The target is the transcription termination/antitermination protein NusG from Candidatus Saccharibacteria.

Target sequence: MAVNRYDDTLQWYTVSTYSGYEDKVAESIKQRLDSAEFEGKILDAIVPKEKQIEIKNGKRKIVDRKIFQGYVLVQMRLSDETWYIIRNTPGVTGFVGTGTQPTPVSEKEINKIKKRMGVEDPKYSVNYALNEVIAITDGPFKGFEGTIAEIDSSKGKLRVMVSMFGRETPVELDALQVKKID

Starting binder sequence: SKELRKKILEKEADEELQKFLDNFAAESSRNFENGELTDEVKAKMRKRLDDYGDRFEARMEEIRSQ

Predicted complex (target, then binder):
């Protein structure tokens, strides 16, 4: 038996899901938006994603990456009816809030999320640190090792001090051409 | 002196190696950016690097044996 508060204002609420169910939950909720039962009560359901550049098989591609894994944002008026419908959607584990009370997401936080979804330039997903020792796996320097001196995340480039013939030489490499030694 | 001459020759060999490596790294970067770093180009460039390394080591041994 649900114990809910009534809030007739349209607010965004955070709905938790099983990992991997986010898109399915959002789609299930969206399919119900056209129903007369929910007219004006549940308006939107989104899985916030931001664009990133991934390098796979030597190619750059733009992918959407979930900003919050395990969560869906739902725009709705809070009532016993809307609470019950969302809570019983397959894959939903609950609302984010205090106890059994959903806590709305502030307008400032929603605007920050929307900005990340639609405005920011994509970044490379580069998982290296300065001074990290790496092995070179591709190109004419394959088999040599080096230490990362600079990282350019916007271009996916590394400047590496490579040990060759008893000397260290700066070499510009693509993140695709190296791997972690550990 | 004999020891000073060795140091001068070693310094000259090191400077030549540095110039070679700098030019080689720049060529590798250009070929990668232009999509021209094919398996054939990688192999040819690697052979040039290895051949230079062998000549450099031989030169250093000759200088040290004087």
């Amino acid at each position: 038996m649900a114990v809910n508060r009534y809030d007739d204002t349209l607010q965004w609420y955070t709905v938790s899901t099983y990992s991997g169910y986010e898109d399915k939950v959002a789609e299930s909720i969206k399919q119900r938006l056209d129903s007369a039962e929910f007219e004006g009560k549940i308006l939107d359901a989104i899985v916030p994603k931001e664009k990133q550049i991934e390098i796979k098989n030597g190619k750059r591609k733009i992918v959407d990456r979930k900003i919050f894994q395990g969560y869906v944002l739902v725009q709705m008026r809070l009532s016993d009816e809307t609470w019950y419908i969302i809570r019983n959607t397959p894959g939903v584990t609950g609302f984010v809030g205090t106890g059994t009370q959903p806590t709305p997401v502030s307008e400032k936080e929603i605007n920050k999320i929307k900005k990340r979804m639609g405005v920011e330039d994509p970044k490379y997903s580069v998982n290296y640190a300065l001074n990290e020792v790496i092995a070179i796996t591709d190109g004419p320097f394959k088999g040599f090792e080096g230490t990362i001196a600079e990282i350019d995340s916007s271009k996916g480039k590394l400047r590496v001090m490579v040990s060759m013939f008893g000397r260290e030489t700066p070499v510009e490499l693509d993140a695709l051409q190296v791997k972690k030694i550990d | 002196s004999k020891e000073l001459r060795k140091k001068i020759l070693e310094k000259e060999a090191d400077e030549e190696l540095q110039k070679f490596l700098d030019n080689f790294a720049a060529e590798s970067s250009r070929n990668f950016e232009n999509g021209e770093l094919t398996d054939e180009v990688k192999a040819k460039m690697r052979k040039r690097l290895d051949d230079y390394g062998d000549r450099f080591e031989a030169r250093m041994e000759e200088i040290r044996s004087q």

All structures and binding effects described here come from computation, not from experiment.

## Variant 1: R46->L

Q: What happens when R46, in the binder's second helix, becomes leucine?

A: Predicted binding is weaker, and the starting design remains the baseline. R46 donates a hydrogen bond to the backbone of target K142, which a leucine side chain cannot do. That loss is a plausible cause, although the variant cannot be placed reliably on the target.

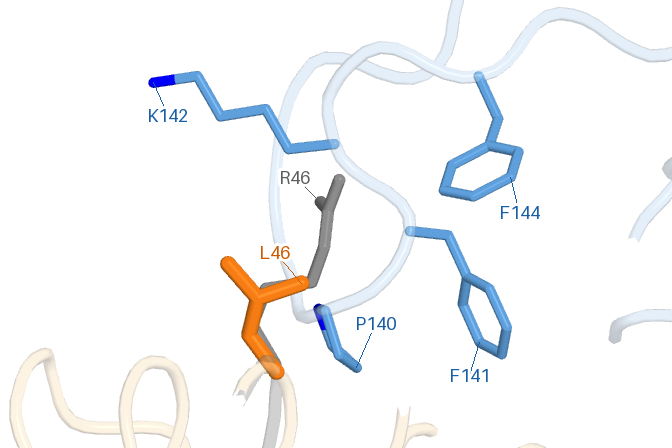
R46->L near target P140, F141, K142 and F144, with the old side chain in gray, the new one in orange and target residues in blue. In every panel, a dashed line is a polar contact in that particular model; the text goes by what most predictions agree on, which may be fewer bonds.

## Variant 2: R46->F

Q: How does an aromatic ring fare at the same binder position?

A: The modelled interface deteriorates sharply. No trustworthy binding geometry emerges, so the ring's contacts are unknown. Like leucine, phenylalanine has no side-chain donor to offer the backbone of target K142.

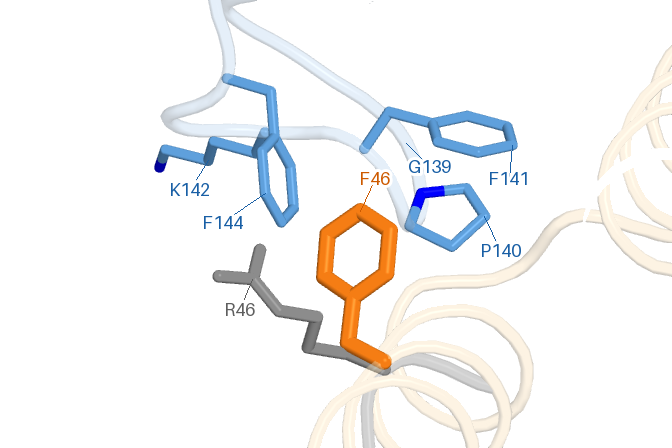
R46->F, with the variant overlaid on the earlier design's pose, near target G139 to K142 and F144.

## Variant 3: E33->D

Q: What does shortening the acidic side chain of E33, in the binder's first helix, do?

A: The substitution is predicted to be beneficial, and D33 enters the baseline. E33 only grazes target K157, whereas D33 forms a salt bridge with it. The charge is unchanged, so the shorter side chain probably puts its carboxylate in a better place to meet the lysine.

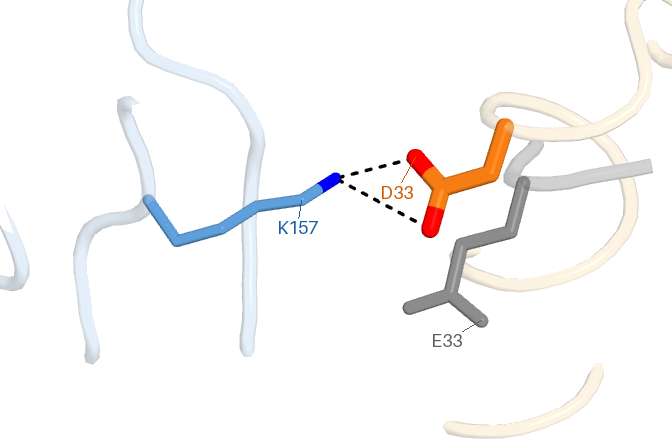
E33->D beside target K157.

## Variant 4: D14->E

Q: And if D14, earlier in that binder helix, is lengthened to glutamate?

A: The change is predicted to be neutral, so D14 stays. Aspartate lies against target R167 and forms a salt bridge with it, while glutamate makes only marginal contact. The contacts do not explain why losing this pairing costs so little.

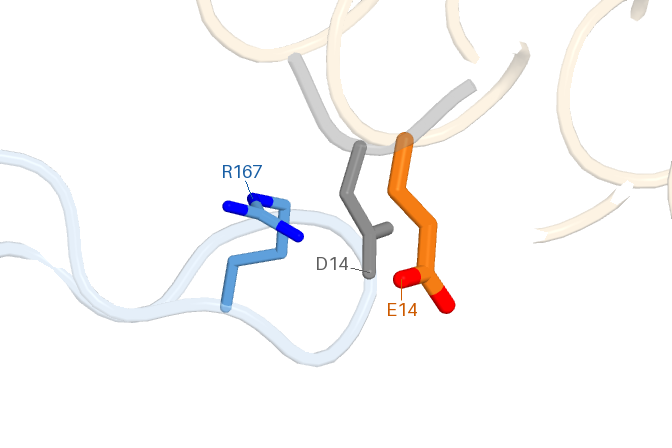
D14->E beside target R167.

## Variant 5: K42->L

Q: What is the effect of leucine in place of K42 in the binder's second helix?

A: This variant is expected to be a weaker binder. K42 forms a salt bridge with target D138 and rests against G139. Leucine keeps the G139 contact and adds target P140, but that nonpolar contact apparently does not make up for the lost charge pair.

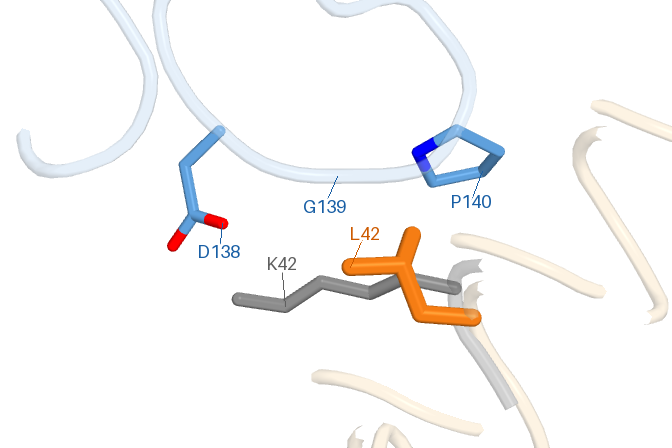
K42->L with target D138, G139 and P140.

## Variant 6: D33->I

Q: How does the binder respond when D33 becomes isoleucine?

A: The modelled interface deteriorates, and the baseline keeps D33. The salt bridge with target K157 gives way to a glancing contact. Together with the glutamate result, this suggests that the position needs both a negative charge and a suitable reach.

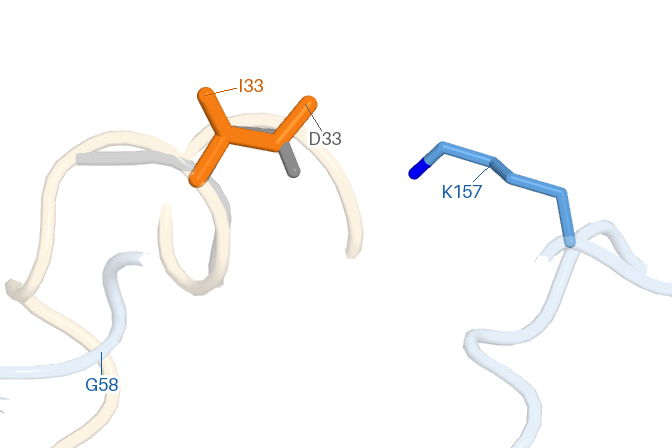
D33->I near target G58 and K157, with the old binder overlaid on the new pose.

## Variant 7: L21->W

Q: What follows from putting tryptophan at L21, in the binder's first helix?

A: Predicted binding is weaker. L21 contacts target M164 and T169. Tryptophan keeps both, adds target F141, F165 and V171, and hydrogen bonds to the backbone of P170. Elsewhere, binder F32 gains target L176, binder Y52 gains target F165, and binder L49 trades target F144 for M164. The added contacts do not account for the outcome; perhaps the large ring fits only with strain.

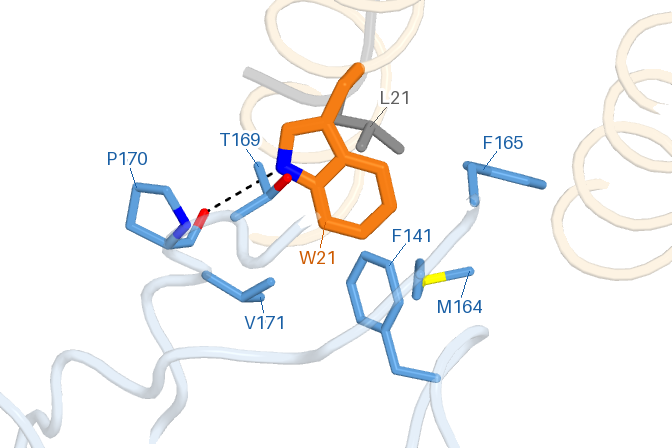
L21->W among target F141, M164, F165, T169, P170 and V171.

## Variant 8: A25->I

Q: One helical turn along, what if binder A25 grows to isoleucine?

A: The modelled interface improves, and I25 is carried forward. Both residues contact target F141 and V171, but isoleucine probably fills the space against these hydrophobic side chains more fully. Nearby, binder S29 gains a hydrogen bond to target E172 and binder F32 reaches target L176, although binder D33 now sits near the like charge of E172.

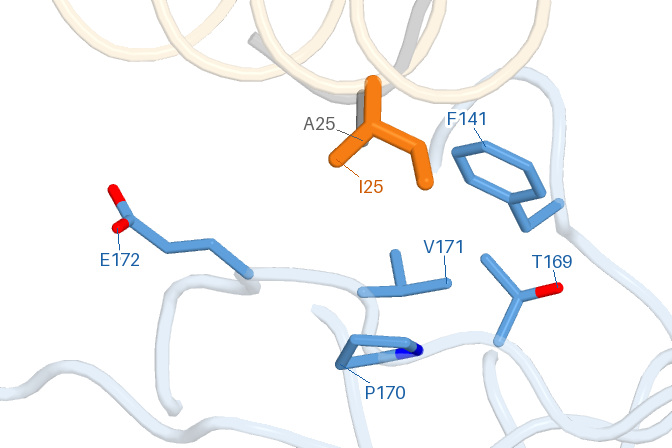
A25->I with target F141 and T169 to E172.

## Variant 9: F32->L

Q: How does leucine compare with F32, late in the binder's first helix?

A: It is predicted to be deleterious. The phenyl ring spans target D174, L176 and Q177, while leucine reaches only Q177. Binder L21, S28 and S29 also lose their respective contacts with target T169, P140 and E172, suggesting that the ring helps seat this whole stretch of helix.

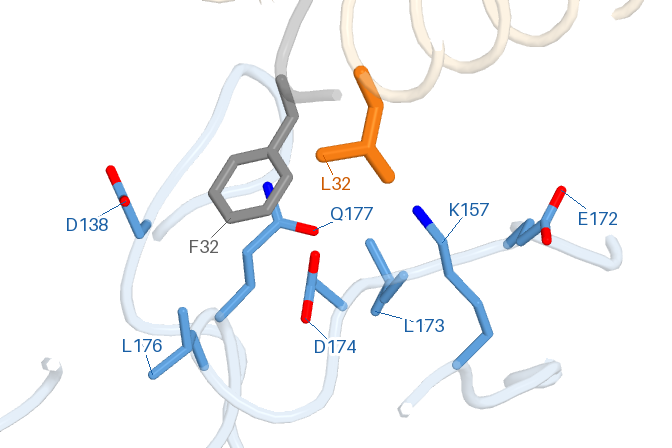
F32->L with nearby target residues, including D174, L176 and Q177.

## Variant 10: N31->L

Q: What comes of replacing the neighbouring binder residue, N31, with leucine?

A: Predicted binding is about the same, and N31 is retained. Neither side chain keeps up a contact with the target, so the added hydrophobic surface appears to have no partner.

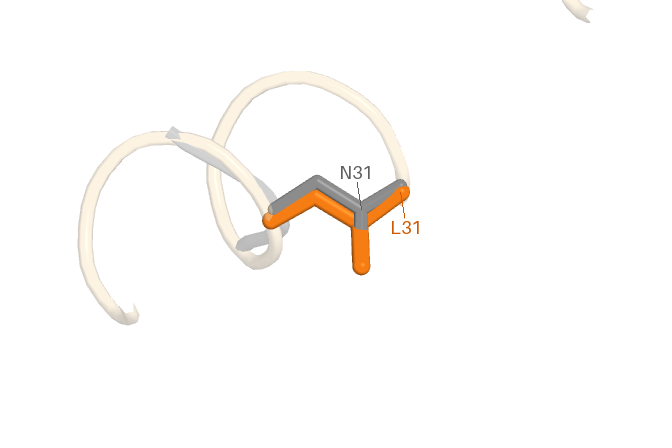
N31->L, with no target residue close enough to be drawn.

## Variant 11: S28->F

Q: What happens when S28, in the binder's first helix, becomes phenylalanine?

A: The result is expected to be a weaker binder. Serine sits against target P140, and the ring extends that contact to F141, V171 and L173. However, binder S29 loses its hydrogen bond to target E172, binder F32 loses target L176, and binder D33 is no longer near E172. The bulky ring may be pushing the end of the helix away from the target.

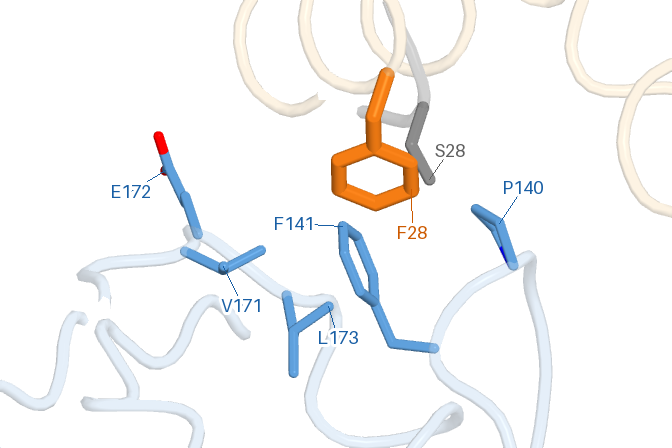
S28->F with target P140, F141, V171, E172 and L173.

## Variant 12: R46->Y

Q: How does tyrosine, a ring with a hydroxyl group, perform in place of binder R46?

A: Predicted binding is far weaker. In this baseline, R46 lies against target P140 and hydrogen bonds to the backbone of both P140 and K142. The variant's placement is too uncertain to assign contacts. Leucine, phenylalanine and tyrosine all lack arginine's long reach and guanidinium donors, which seem well matched to this target loop.

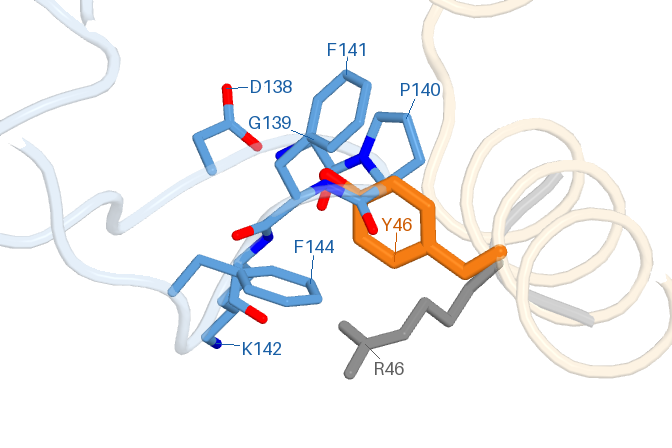
R46->Y, with the variant overlaid on the earlier design's pose, near target D138 to K142 and F144.

## Variant 13: L21->Y

Q: And what does tyrosine do in place of binder L21?

A: The modelled interface deteriorates. Leucine contacts target T169 in this baseline, while tyrosine also meets M164 and F165 and hydrogen bonds to the M164 backbone. As with tryptophan, the extra contacts leave the outcome unexplained, though both results hint that a large aromatic fits poorly here.

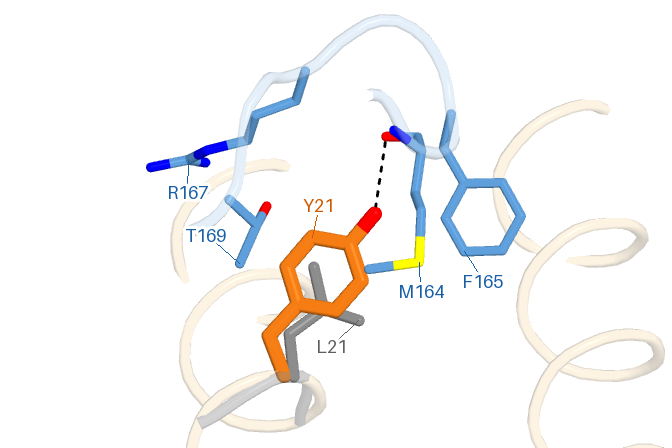
L21->Y with target M164, F165, R167 and T169.

## Variant 14: E57->Q

Q: What if E57, in the binder's second helix, becomes uncharged glutamine?

A: The substitution is predicted to be neutral and is not kept. E57 merely brushes target F165, and glutamine has no lasting target contact. Binder D33 is also no longer close to the like charge of target E172, with no evident benefit.

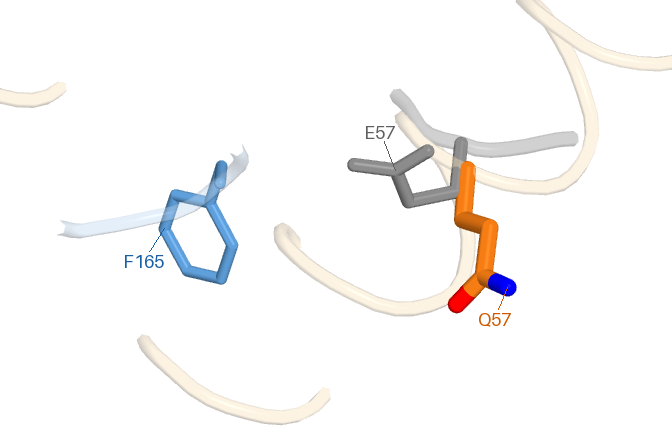
E57->Q near target F165.

## Variant 15: S29->A

Q: What is the effect of trimming S29, in the binder's first helix, to alanine?

A: Predicted binding is stronger, and A29 joins the baseline. Serine hydrogen bonds to target E172, which alanine hardly reaches, so contacts alone do not explain the gain. Alanine favors helices more than serine does, and the hydrogen bond may have been worth little in competition with water.

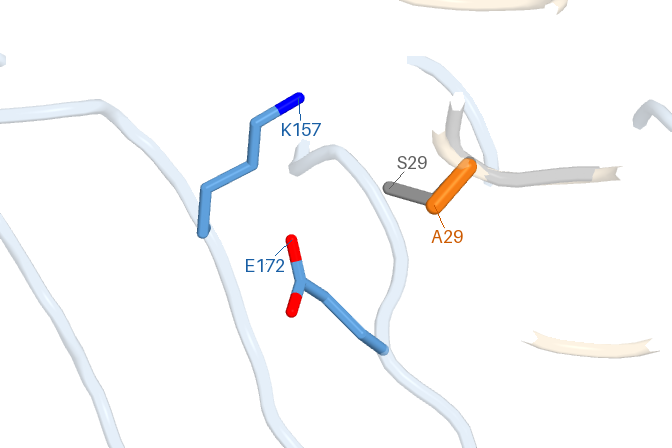
S29->A near target K157 and E172.

## Variant 16: F32->L

Q: With A29 now in the binder, how does F32->L turn out?

A: It is predicted to be strongly deleterious. The ring's packing against target D174, L176 and Q177 shrinks to faint contacts with K157 and Q177, and binder R46 no longer rests on target P140. Binder D33 ends up away from the like charges of target E172 and D174, but any relief is evidently outweighed. The penalty exceeds that in variant 9, so the helix may depend more on F32 once S29 is gone.

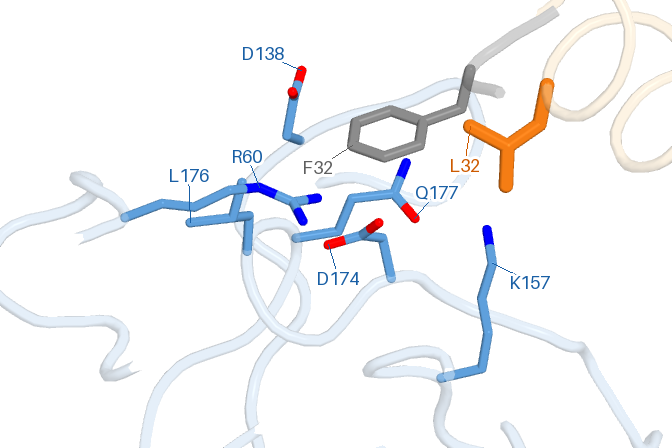
F32->L with target R60, D138, K157, D174, L176 and Q177.

## Variant 17: D50->N

Q: What does exchanging D50 for asparagine do in the binder's second helix?

A: The modelled interface is essentially unchanged, and D50 stays. Neither the acid nor the amide engages the target consistently, which may be why the charge matters little.

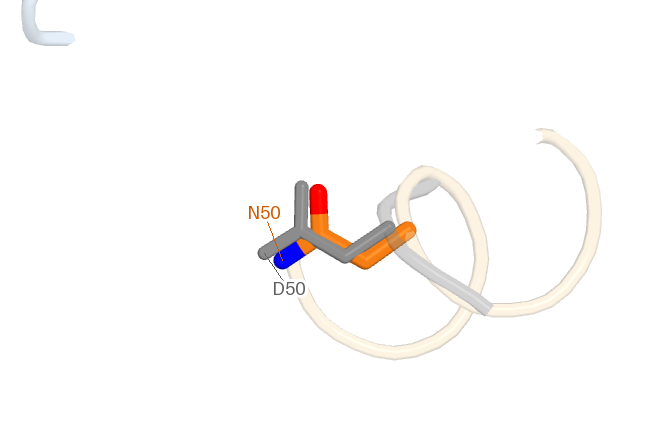
D50->N, with no target residue near enough to show.

## Variant 18: I25->A

Q: What happens if binder I25 returns to its original alanine?

A: The variant is expected to be a weaker binder, so I25 remains. Isoleucine contacts target F141 and V171, whereas alanine here keeps only V171. Binder F56 also loses target F165, and binder D33 is no longer near target D174. The reversal supports the idea that hydrophobic bulk helps at position 25, even without the S29 hydrogen bond that first accompanied it.

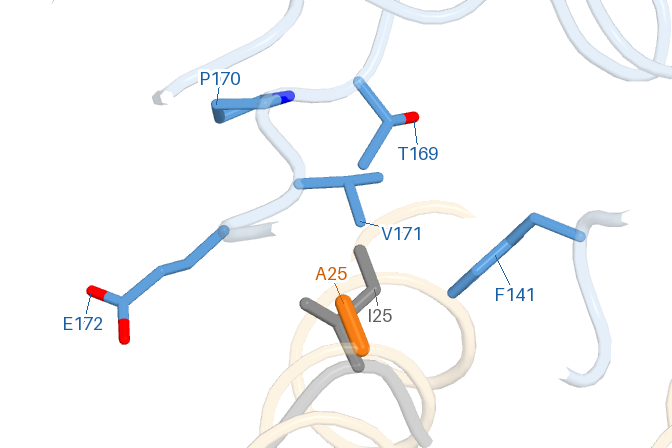
I25->A with target F141 and T169 to E172.

## What the predictions favor

The best design overall is variant 15, which carries A25->I/S29->A/E33->D. Its predicted binding is far stronger than that of the starting design, and its interface is modelled with confidence.

Final binder sequence: SKELRKKILEKEADEELQKFLDNFIAESARNFDNGELTDEVKAKMRKRLDDYGDRFEARMEEIRSQ

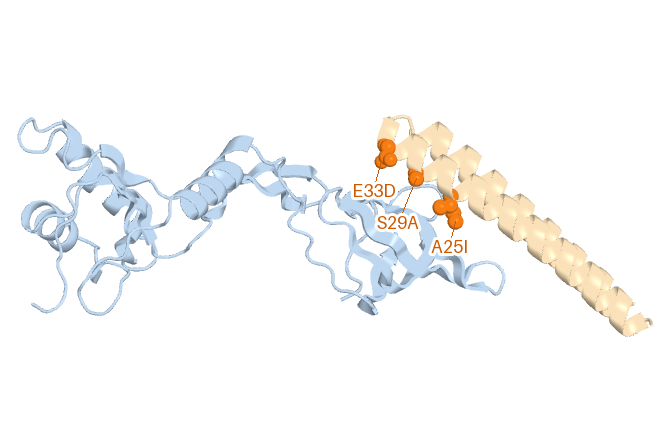
The whole final complex, with the target in pale blue, the binder in pale orange and the side chains that differ from the start as orange spheres.

The predictions favor a hydrophobic binder face with carefully sized side chains: leucine at 21 against target F165 and T169, isoleucine at 25 against target F141 and V171, and phenylalanine at 32 across target D174, L176 and Q177. Small residues suit the positions between them, with serine preferred to phenylalanine at 28 and alanine to serine at 29. Binder L17, F24, L37, M45, L49 and F56 complete the modelled packing around target P140, F141, F144 and F165, though none was varied.

Among polar contacts, the predictions favor binder R46 for the target backbone at P140 and K142, binder K42 for target D138, and binder D33 for target K157. The substitutions tried at binder positions 14, 31, 50 and 57 make little predicted difference.

The models argue against replacing binder R46 with leucine or an aromatic, shrinking F32 to leucine, trading the salt bridges at 33 and 42 for hydrophobic side chains, and placing large rings at 21 or 28, even when those rings touch more of the target.